# An antibody interface on a Vibrio needle protein co-chaperone

The binder covered a largely helical surface where leucines and alanines lay among glutamates, with polar and basic residues toward the edges. That surface belonged to an EscE/YscE/SsaE family type III secretion system needle protein co-chaperone from Vibrio, and the binder was an antibody Fv. Structures and outcomes alike were computed rather than measured, with each effect judged by comparing predicted interfaces.

Target sequence: MATITELEDRLKADNHGQYKHELEALLELHILALSTRLKQGCEPDIYQRSQVQLDACLASKRVISTLWQRYHKASEQLFTAKS

Starting antibody: VH: QVQLQQSGPELVKPGASVKISCKASGYTLTISLMSWVKQRPGEGPEWIGRILPGLGETSSTGKFKDKATLTADKSSNTAYIHLSSLTSEDSAVYFCARMGAGLALSYWGQGTTLTVSS VL: DIQMTQSPASLSASVGEAVTITCRLSENIDSPLAWYQQKQGKSPQLLVYRASSLFEGVPSRFSGSGSGTQFSLKINSLQPEDFGTYYCQHADVLSLTFGGGTKLEIK

Modelled complex:
Amino acid sequence: MATITELEDRLKADNHGQYKHELEALLELHILALSTRLKQGCEPDIYQRSQVQLDACLASKRVISTLWQRYHKASEQLFTAKS
Amino acid sequence: QVQLQQSGPELVKPGASVKISCKASGYTLTISLMSWVKQRPGEGPEWIGRILPGLGETSSTGKFKDKATLTADKSSNTAYIHLSSLTSEDSAVYFCARMGAGLALSYWGQGTTLTVSS
Amino acid sequence: DIQMTQSPASLSASVGEAVTITCRLSENIDSPLAWYQQKQGKSPQLLVYRASSLFEGVPSRFSGSGSGTQFSLKINSLQPEDFGTYYCQHADVLSLTFGGGTKLEIK
């Protein structure tokens, strides 16, 4: 049985996406800073670590969005099947 | 429901200092980036800076570096802007606003009017 | 230093018309762009973030588009409550910059 974490609890309670948007703001600020560093160039070791960090931030954004949608969009009856 | 309630209007003399508060309700400040914005009559908004209250980290433009100090009190869920050495150029409405997705300002306080009279 | 040029500075239109406001950046940056509406005596209100995402509660007649150095806000069927001043905004690591504004008046 998976345990609910504080993050999952907060996202589940986040009916209007305000918490999700705050988490996304922090991640997007980091993404912008890392992208700027990679574009301007840096030493190879720093470049490699920065790329890993950037990929992690992008993945975290996807996870947060996916979890939020799972908790809040599933109750909307996604769809009315139409062709 | 997120609300940002700012302190009331201020009338001060040149050379004085003022501290404007922005109390948040409906969320906890810990991870929320909070911005402050200045708007003079007939002009567009001008970003002063932001604070991440959980860490106390701030960033502001060079124009406001020596004018404005941003702080927050986590226990009262309140952010503050301290404005020093006031001149008539500092007369404006000051807003607090939460940063959200896209680094946009998603929720705004009602504004605080500061008047610096000679 | 990113310069933002918002146009037109003012605009008059009739209820039911479509209007477009543009925001041009001095260089192509991969940064978020947002649009705000401000009515006199009120704080600005977010309409669009990430160039084209509509903020919660904003009517579907509003839409944002663009990339690179040019962005637009369109109002497809102008309503009486839409008059006011519109601002674009972009963000970088150290700052947020607002455009000069477009005052929209209803004929």
């Amino acid at each position: 049985m998976a345990t609910i974490t504080e993050l999952e609890d907060r996202l589940k309670a986040d009916n209007h996406g305000q918490y999700k948007h705050e988490l996304e703001a922090l991640l997007e600020l980091h993404i912008l800073a890392l992208s700027t560093r990679l574009k301007q160039g840096c030493e190879p070791d720093i470049y490699q670590r920065s790329q890993v960090q950037l990929d992690a931030c992008l993945a975290s954004k996807r996870v947060i969005s996916t979890l939020w949608q799972r908790y809040h969009k599933a109750s909307e009856q996604l769809f009315t099947a139409k062709s | 429901q997120v609300q940002l309630q700012q302190s009331g209007p201020e009338l001060v003399k040149p050379g004085a200092s003022v501290k404007i508060s922005c109390k948040a309700s409906g969320y906890t400040l810990t991870i929320s980036l909070m911005s402050w914005v200045k708007q003079r009559p007939g002009e567009g908004p001008e970003w002063i800076g932001r604070i991440l209250p959980g860490l106390g980290e701030t960033s502001s433009t060079g124009k406001f570096k020596d004018k404005a100090t941003l702080t927050a009190d986590k226990s009262s869920n309140t952010a503050y802007i301290h404005l020093s050495s006031l001149t008539s150029e500092d007369s404006a409405v000051y807003f607090c606003a939460r940063m959200g997705a896209g680094l946009a300002l998603s929720y705004w306080g009602q504004g605080t009017t500061l008047t610096v009279s000679s | 230093d990113i310069q933002m040029t918002q146009s037109p500075a003012s605009l008059s239109a009739s209820v039911g018309e479509a209007v477009t406001i543009t925001c041009r950046l001095s260089e192509n940056i991969d940064s978020p762009l947002a649009w705000y509406q401000q009515k006199q005596g009120k704080s600005p209100q977010l309409l669009v973030y990430r160039a084209s995402s509509l903020f919660e509660g904003v009517p579907s007649r509003f839409s944002g588009s663009g990339s690179g150095t040019q962005f637009s806000l369109k109002i497809n069927s102008l309503q009486p409550e839409d008059f006011g001043t519109y601002y674009c905004q972009h963000a970088d690591v150290l700052s947020l910059t607002f455009g000069g504004g477009t005052k929209l008046e209803i004929k």

The prefixes H: and L: mark the antibody's heavy and light chains, each numbered sequentially, while target residues have no prefix. Every variant was built from and compared with the parent sequence, meaning the best design up to that point.

## The edge around Gln18 and Tyr19

The first swap, H:Tyr27Arg in CDR-H1, was expected to enhance affinity. The tyrosine had only grazed Glu22, whereas arginine formed a salt bridge with Asp14 and packed against Tyr19. A long, positive side chain plausibly suited this acidic neighbourhood. Although H:Tyr107 lost its hydrogen bond to Gln18, the variant became the parent sequence.

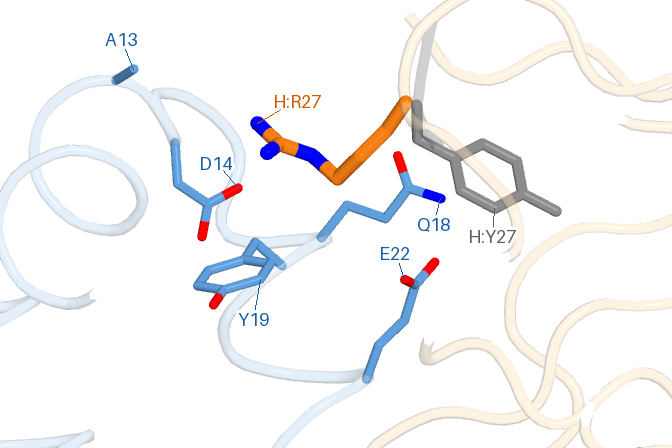
H:Tyr27Arg near Asp14, Tyr19 and Glu22, with the old side chain gray, the new one orange and target residues blue. Here and below, any dashes link polar atoms that lie close in one sampled model; the text counts only contacts that most of the models share.

H:Tyr107Asp, in CDR-H3, left predicted affinity essentially unchanged and was not kept. The short aspartate hardly reached Gln18, against which the ring had rested, suggesting that this contact contributed little.

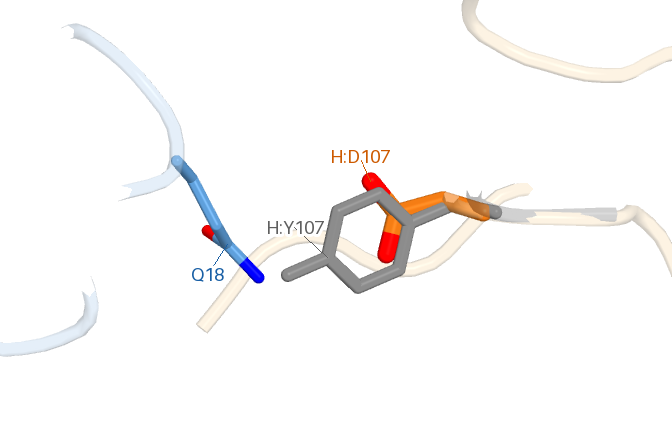
H:Tyr107Asp beside Gln18.

## The helical face from Glu22 to Leu32

Combining H:Arg98Pro and H:Gly102Glu in CDR-H3 with L:Ser31Asp in CDR-L1 brought a large predicted loss. The variant could not be placed reliably on the target. In the parent sequence, H:Arg98 paired with Glu22, the H:Gly102 backbone hydrogen-bonded to Glu28, and L:Ser31 touched Leu32. Removing a positive charge and adding negative ones probably suited this acidic face poorly, though no single swap could be blamed.

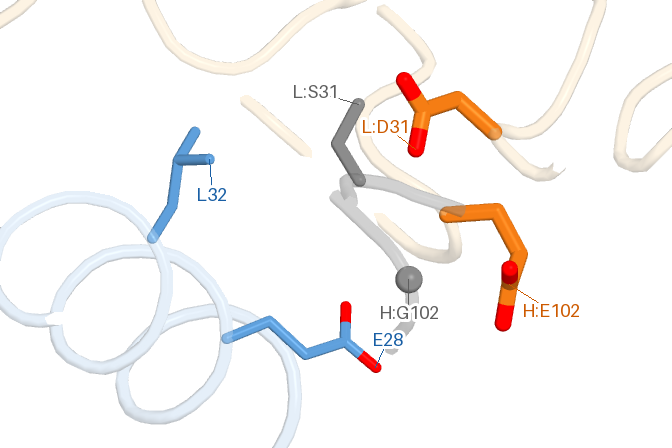
H:Gly102Glu and L:Ser31Asp with Glu28 and Leu32.

The CDR-L3 pair L:Ala91Leu and L:Asp92Glu was expected to hurt. Both original residues had only brushed Leu32. The new leucine packed against it, as did L:Leu94, while the glutamate found no stable partner. However, L:Ser31 and L:Val93 lost Leu32, and the salt bridge from L:Asp30 to Lys39 disappeared, so the added bulk seemed to displace existing contacts.

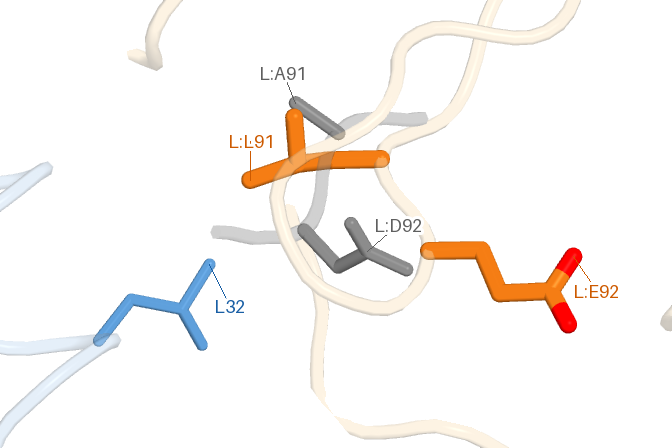
L:Ala91Leu and L:Asp92Glu around Leu32.

H:Ser32Ile, H:Tyr107Ala and L:Val93Leu together were expected to reduce affinity. In CDR-H1, isoleucine exchanged the serine's hydrogen bond to Glu22 for packing against Tyr19, Glu22 and Leu26. Meanwhile H:Arg27 lost Tyr19, and H:Ile31 lost Tyr19 and Leu23, perhaps through crowding. The alanine scarcely reached Gln18, and L:Leu93 kept the valine's contact with Ala33 but not with Leu32.

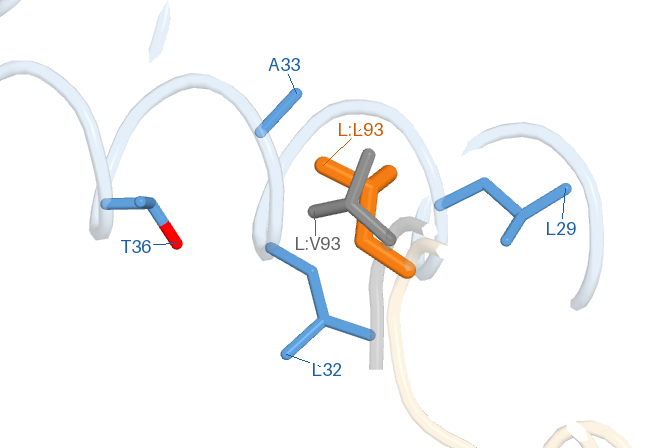
L:Val93Leu near Leu29, Leu32, Ala33 and Thr36.

The next variant carried H:Ala101Ser, L:Pro32Tyr and L:Val93Pro, and gave a predicted gain. In CDR-H3, serine preserved the alanine's packing and its backbone hydrogen bond to His21, while adding hydrogen bonds to His21 and Glu24, as a small hydroxyl side chain could. In CDR-L1, tyrosine reached Glu28 and Leu32 where proline had made no lasting contact, although L:Ser31 lost Leu32. L:Pro93 lay against Leu32 and Thr36. The credit could not be divided, and all three swaps entered the parent sequence.

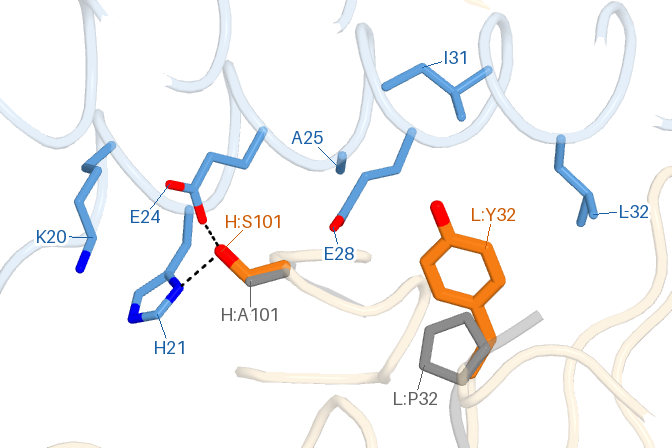
H:Ala101Ser and L:Pro32Tyr with His21, Glu24, Glu28 and Leu32.

A predicted loss followed from L:Tyr32Ile with L:Pro93Phe. Isoleucine kept neither of the tyrosine's contacts with Glu28 and Leu32, probably for lack of reach. Phenylalanine retained Leu32 but traded Thr36 for Ala33. Elsewhere, H:Ser101 no longer packed against Glu24, nor L:Phe55 against His21.

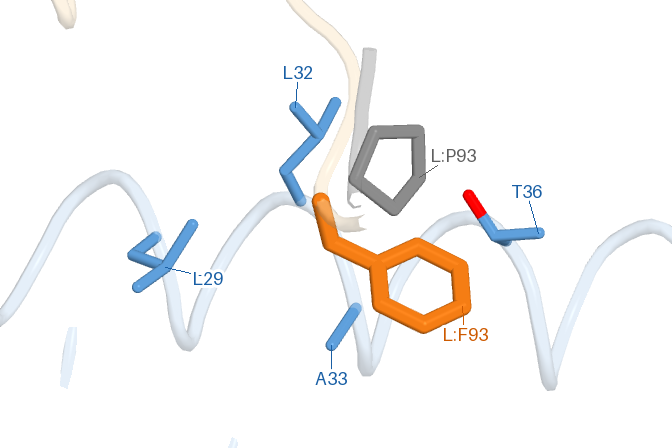
L:Pro93Phe beside Leu32, Ala33 and Thr36.

## The heavy-chain loops and their neighbours

The reversion H:Arg27Tyr, paired with H:Glu57Asp in CDR-H2, was expected to hurt. The contacts offered little explanation: arginine had by then only skimmed Arg10, tyrosine only skimmed Glu22, and neither acid at H:57 engaged the target. L:Phe55 did lose His21, and the direction agreed with the earlier preference for arginine.

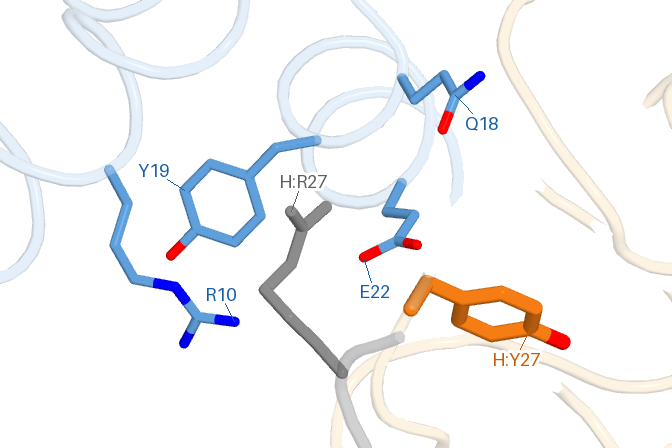
H:Arg27Tyr among Arg10, Gln18, Tyr19 and Glu22.

H:Pro53Ser, H:Met99Leu and H:Tyr107Met produced no appreciable predicted change, so the parent sequence stood. Position H:53, in CDR-H2, made no steady contact either way, and methionine took over the tyrosine's packing against Gln18. In CDR-H3, H:Leu99 packed against Ala25 and Leu29 where methionine had only grazed Ala25, yet the extra hydrophobic contact brought no net benefit.

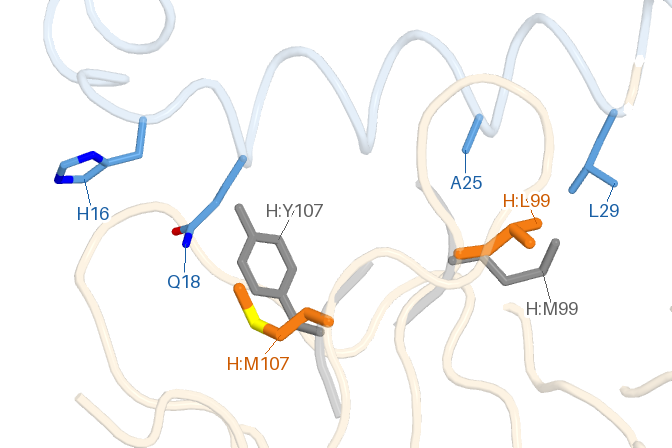
H:Met99Leu and H:Tyr107Met with Gln18, Ala25 and Leu29.

On its own, H:Leu103Phe was expected to reduce affinity sharply. This CDR-H3 leucine had nestled among Ala25, Glu28, Leu29 and Leu32, but phenylalanine kept only Glu28 and Leu29. L:Tyr32 also lost Glu28 and Leu32, and H:Ser101 gave up a hydrogen bond to His21 while gaining one to Glu28. L:Glu56 picked up His16. The rigid ring apparently fitted the site poorly and disturbed its neighbours.

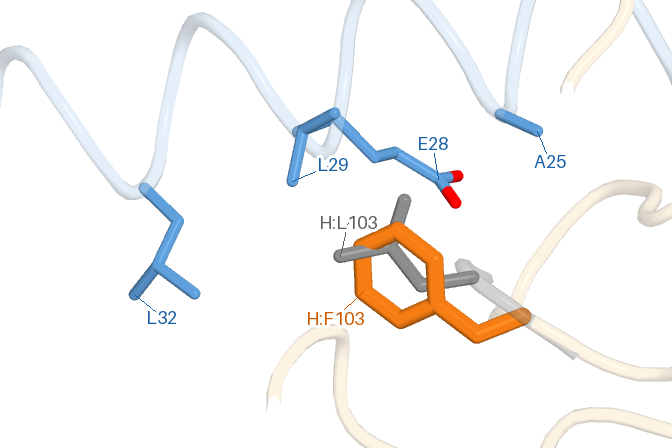
H:Leu103Phe among Ala25, Glu28, Leu29 and Leu32.

Pairing H:Tyr107Lys with the framework swap L:Tyr49Trp led to a predicted loss. Lysine made only glancing contact with Gln18, and tryptophan lost the tyrosine's packing against His21. The backbone hydrogen bond from H:Ser101 to His21 and the salt bridge from L:Arg50 to Glu24 also vanished, although L:Asp30 gained Leu32. Since H:107 had tolerated other changes, the bulkier tryptophan was the likelier cause, but it was never tested alone.

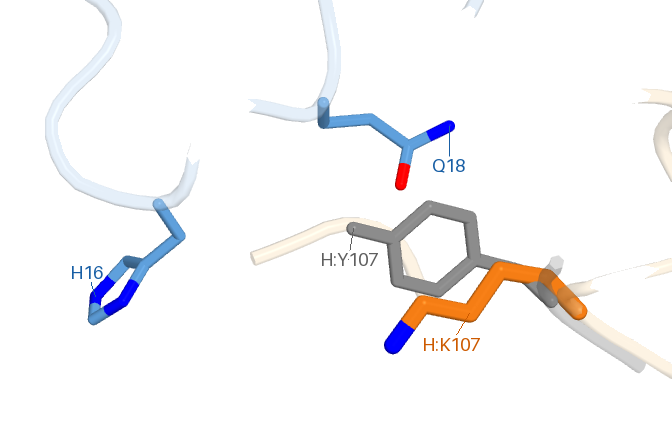
H:Tyr107Lys near His16 and Gln18.

H:Arg27Tyr with H:Ser101Gly was expected to lower affinity. Position H:27 again exchanged a faint contact with Arg10 for one with Glu22. Glycine still hydrogen-bonded to His21 through its backbone, but lost the bond to Glu24 and the packing against both residues. L:Phe55 also lost His21, while H:Ile31 gained Glu22 and L:Asp30 gained Leu32. The missing hydroxyl may have mattered, though the reversion could explain the result by itself.

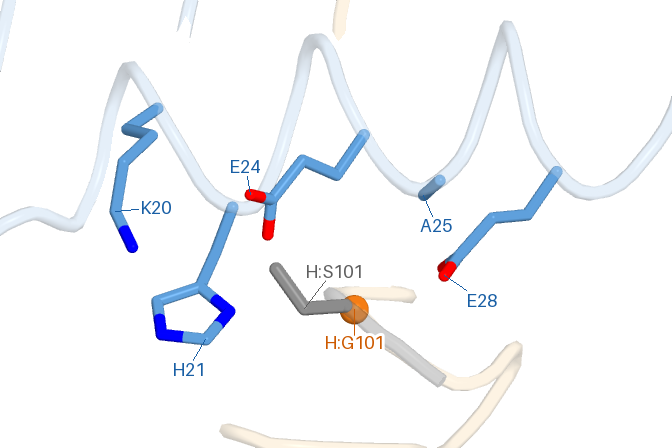
H:Ser101Gly beside His21 and Glu24.

## The first and second CDRs of each chain

With H:Arg27Met and L:Tyr32Lys, the predicted loss was large. No dependable binding arrangement emerged, so new contacts could not be assigned. The swaps removed a charge that had lain near Arg10 and a ring that had covered Glu28 and Leu32. Lysine may have been a poor partner for that leucine, but either swap could have been responsible.

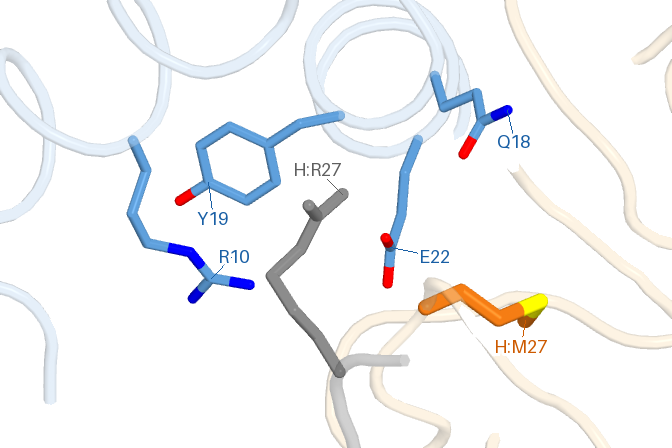
H:Arg27Met, overlaid on the earlier design's pose, with Arg10, Gln18, Tyr19 and Glu22.

H:Leu33Ile in CDR-H1, together with H:Tyr107Ser, was expected to help. Isoleucine packed against both Ala25 and Leu26, where leucine in the parent sequence had met only Leu26. Serine gave up Gln18 and H:Ser101 stopped packing against Glu24, but H:Ile31 and H:Arg98 gained packing against Glu22. A closer fit of CDR-H1 was a plausible but unisolated cause. Both swaps were carried forward.

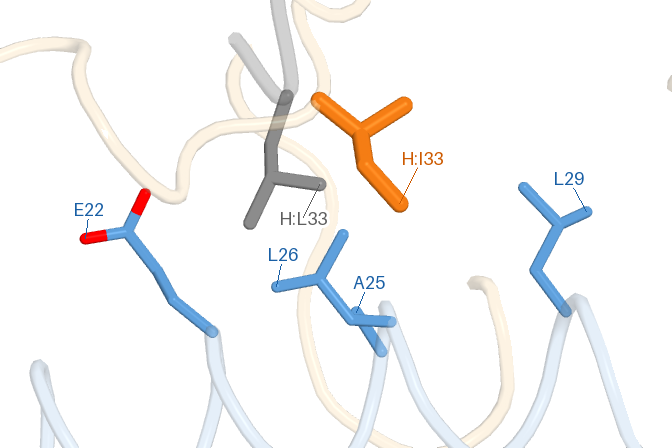
H:Leu33Ile with Glu22, Ala25, Leu26 and Leu29.

H:Arg50Ile in CDR-H2 and L:Phe55Met in CDR-L2 amounted to a predicted loss. Arginine had lain against Leu29, which the shorter isoleucine hardly reached, suggesting that length mattered more than hydrophobicity here. Methionine maintained the contact with His21, but the salt bridge between L:Asp30 and Lys39 was lost.

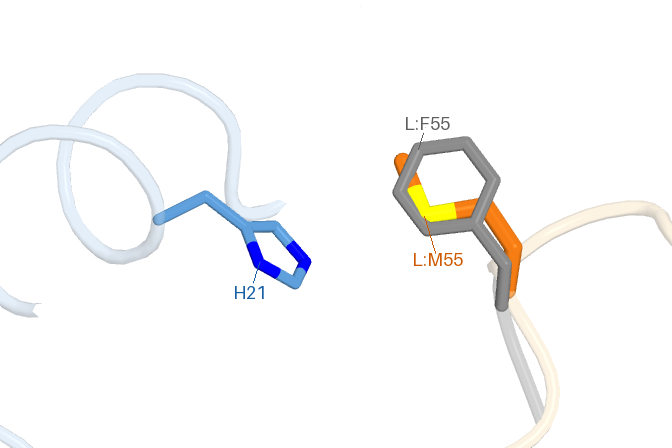
L:Phe55Met beside His21.

## What this surface asked of a binder

The best design combined H:Tyr27Arg, H:Leu33Ile, H:Ala101Ser, H:Tyr107Ser, L:Pro32Tyr and L:Val93Pro. Its interface was modelled with confidence, and it represented a large predicted gain over the starting antibody.

Final antibody: VH: QVQLQQSGPELVKPGASVKISCKASGRTLTISIMSWVKQRPGEGPEWIGRILPGLGETSSTGKFKDKATLTADKSSNTAYIHLSSLTSEDSAVYFCARMGSGLALSSWGQGTTLTVSS VL: DIQMTQSPASLSASVGEAVTITCRLSENIDSYLAWYQQKQGKSPQLLVYRASSLFEGVPSRFSGSGSGTQFSLKINSLQPEDFGTYYCQHADPLSLTFGGGTKLEIK

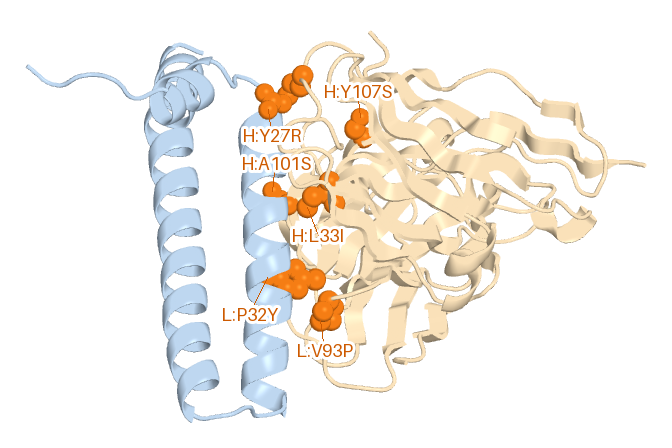
The final complex, with the target pale blue, the binder pale orange and side chains that differ from the start as orange spheres.

The predictions favored closely fitted packing along Ala25, Leu26, Leu29 and Leu32. Leucine at H:103 had the clearest support. It was accompanied by isoleucine at H:33, tyrosine at L:32, a compact proline at L:93 and the long side chain of H:Arg50, though these were only tested in combinations.

Around that strip, the predictions favored complementary charges and small polar residues. In the final model, H:Arg27 and H:Arg98 paired with Glu22, L:Arg50 with Glu24 and Glu28, and L:Asp30 with Lys39. H:Ser32 hydrogen-bonded to Glu22, H:Ser101 to His21 and Glu24, and the H:Gly102 backbone to Glu28. L:Tyr49 and L:Phe55 lay against His21, while H:107 did not need to contact Gln18.

The predictions argued against an aromatic ring at H:103 and a return to tyrosine at H:27. Less directly, they discouraged new acids facing the glutamates, replacement of L:Tyr32, and extra bulk at H:32, L:49, L:91 or L:93, where larger side chains came with the loss of established contacts.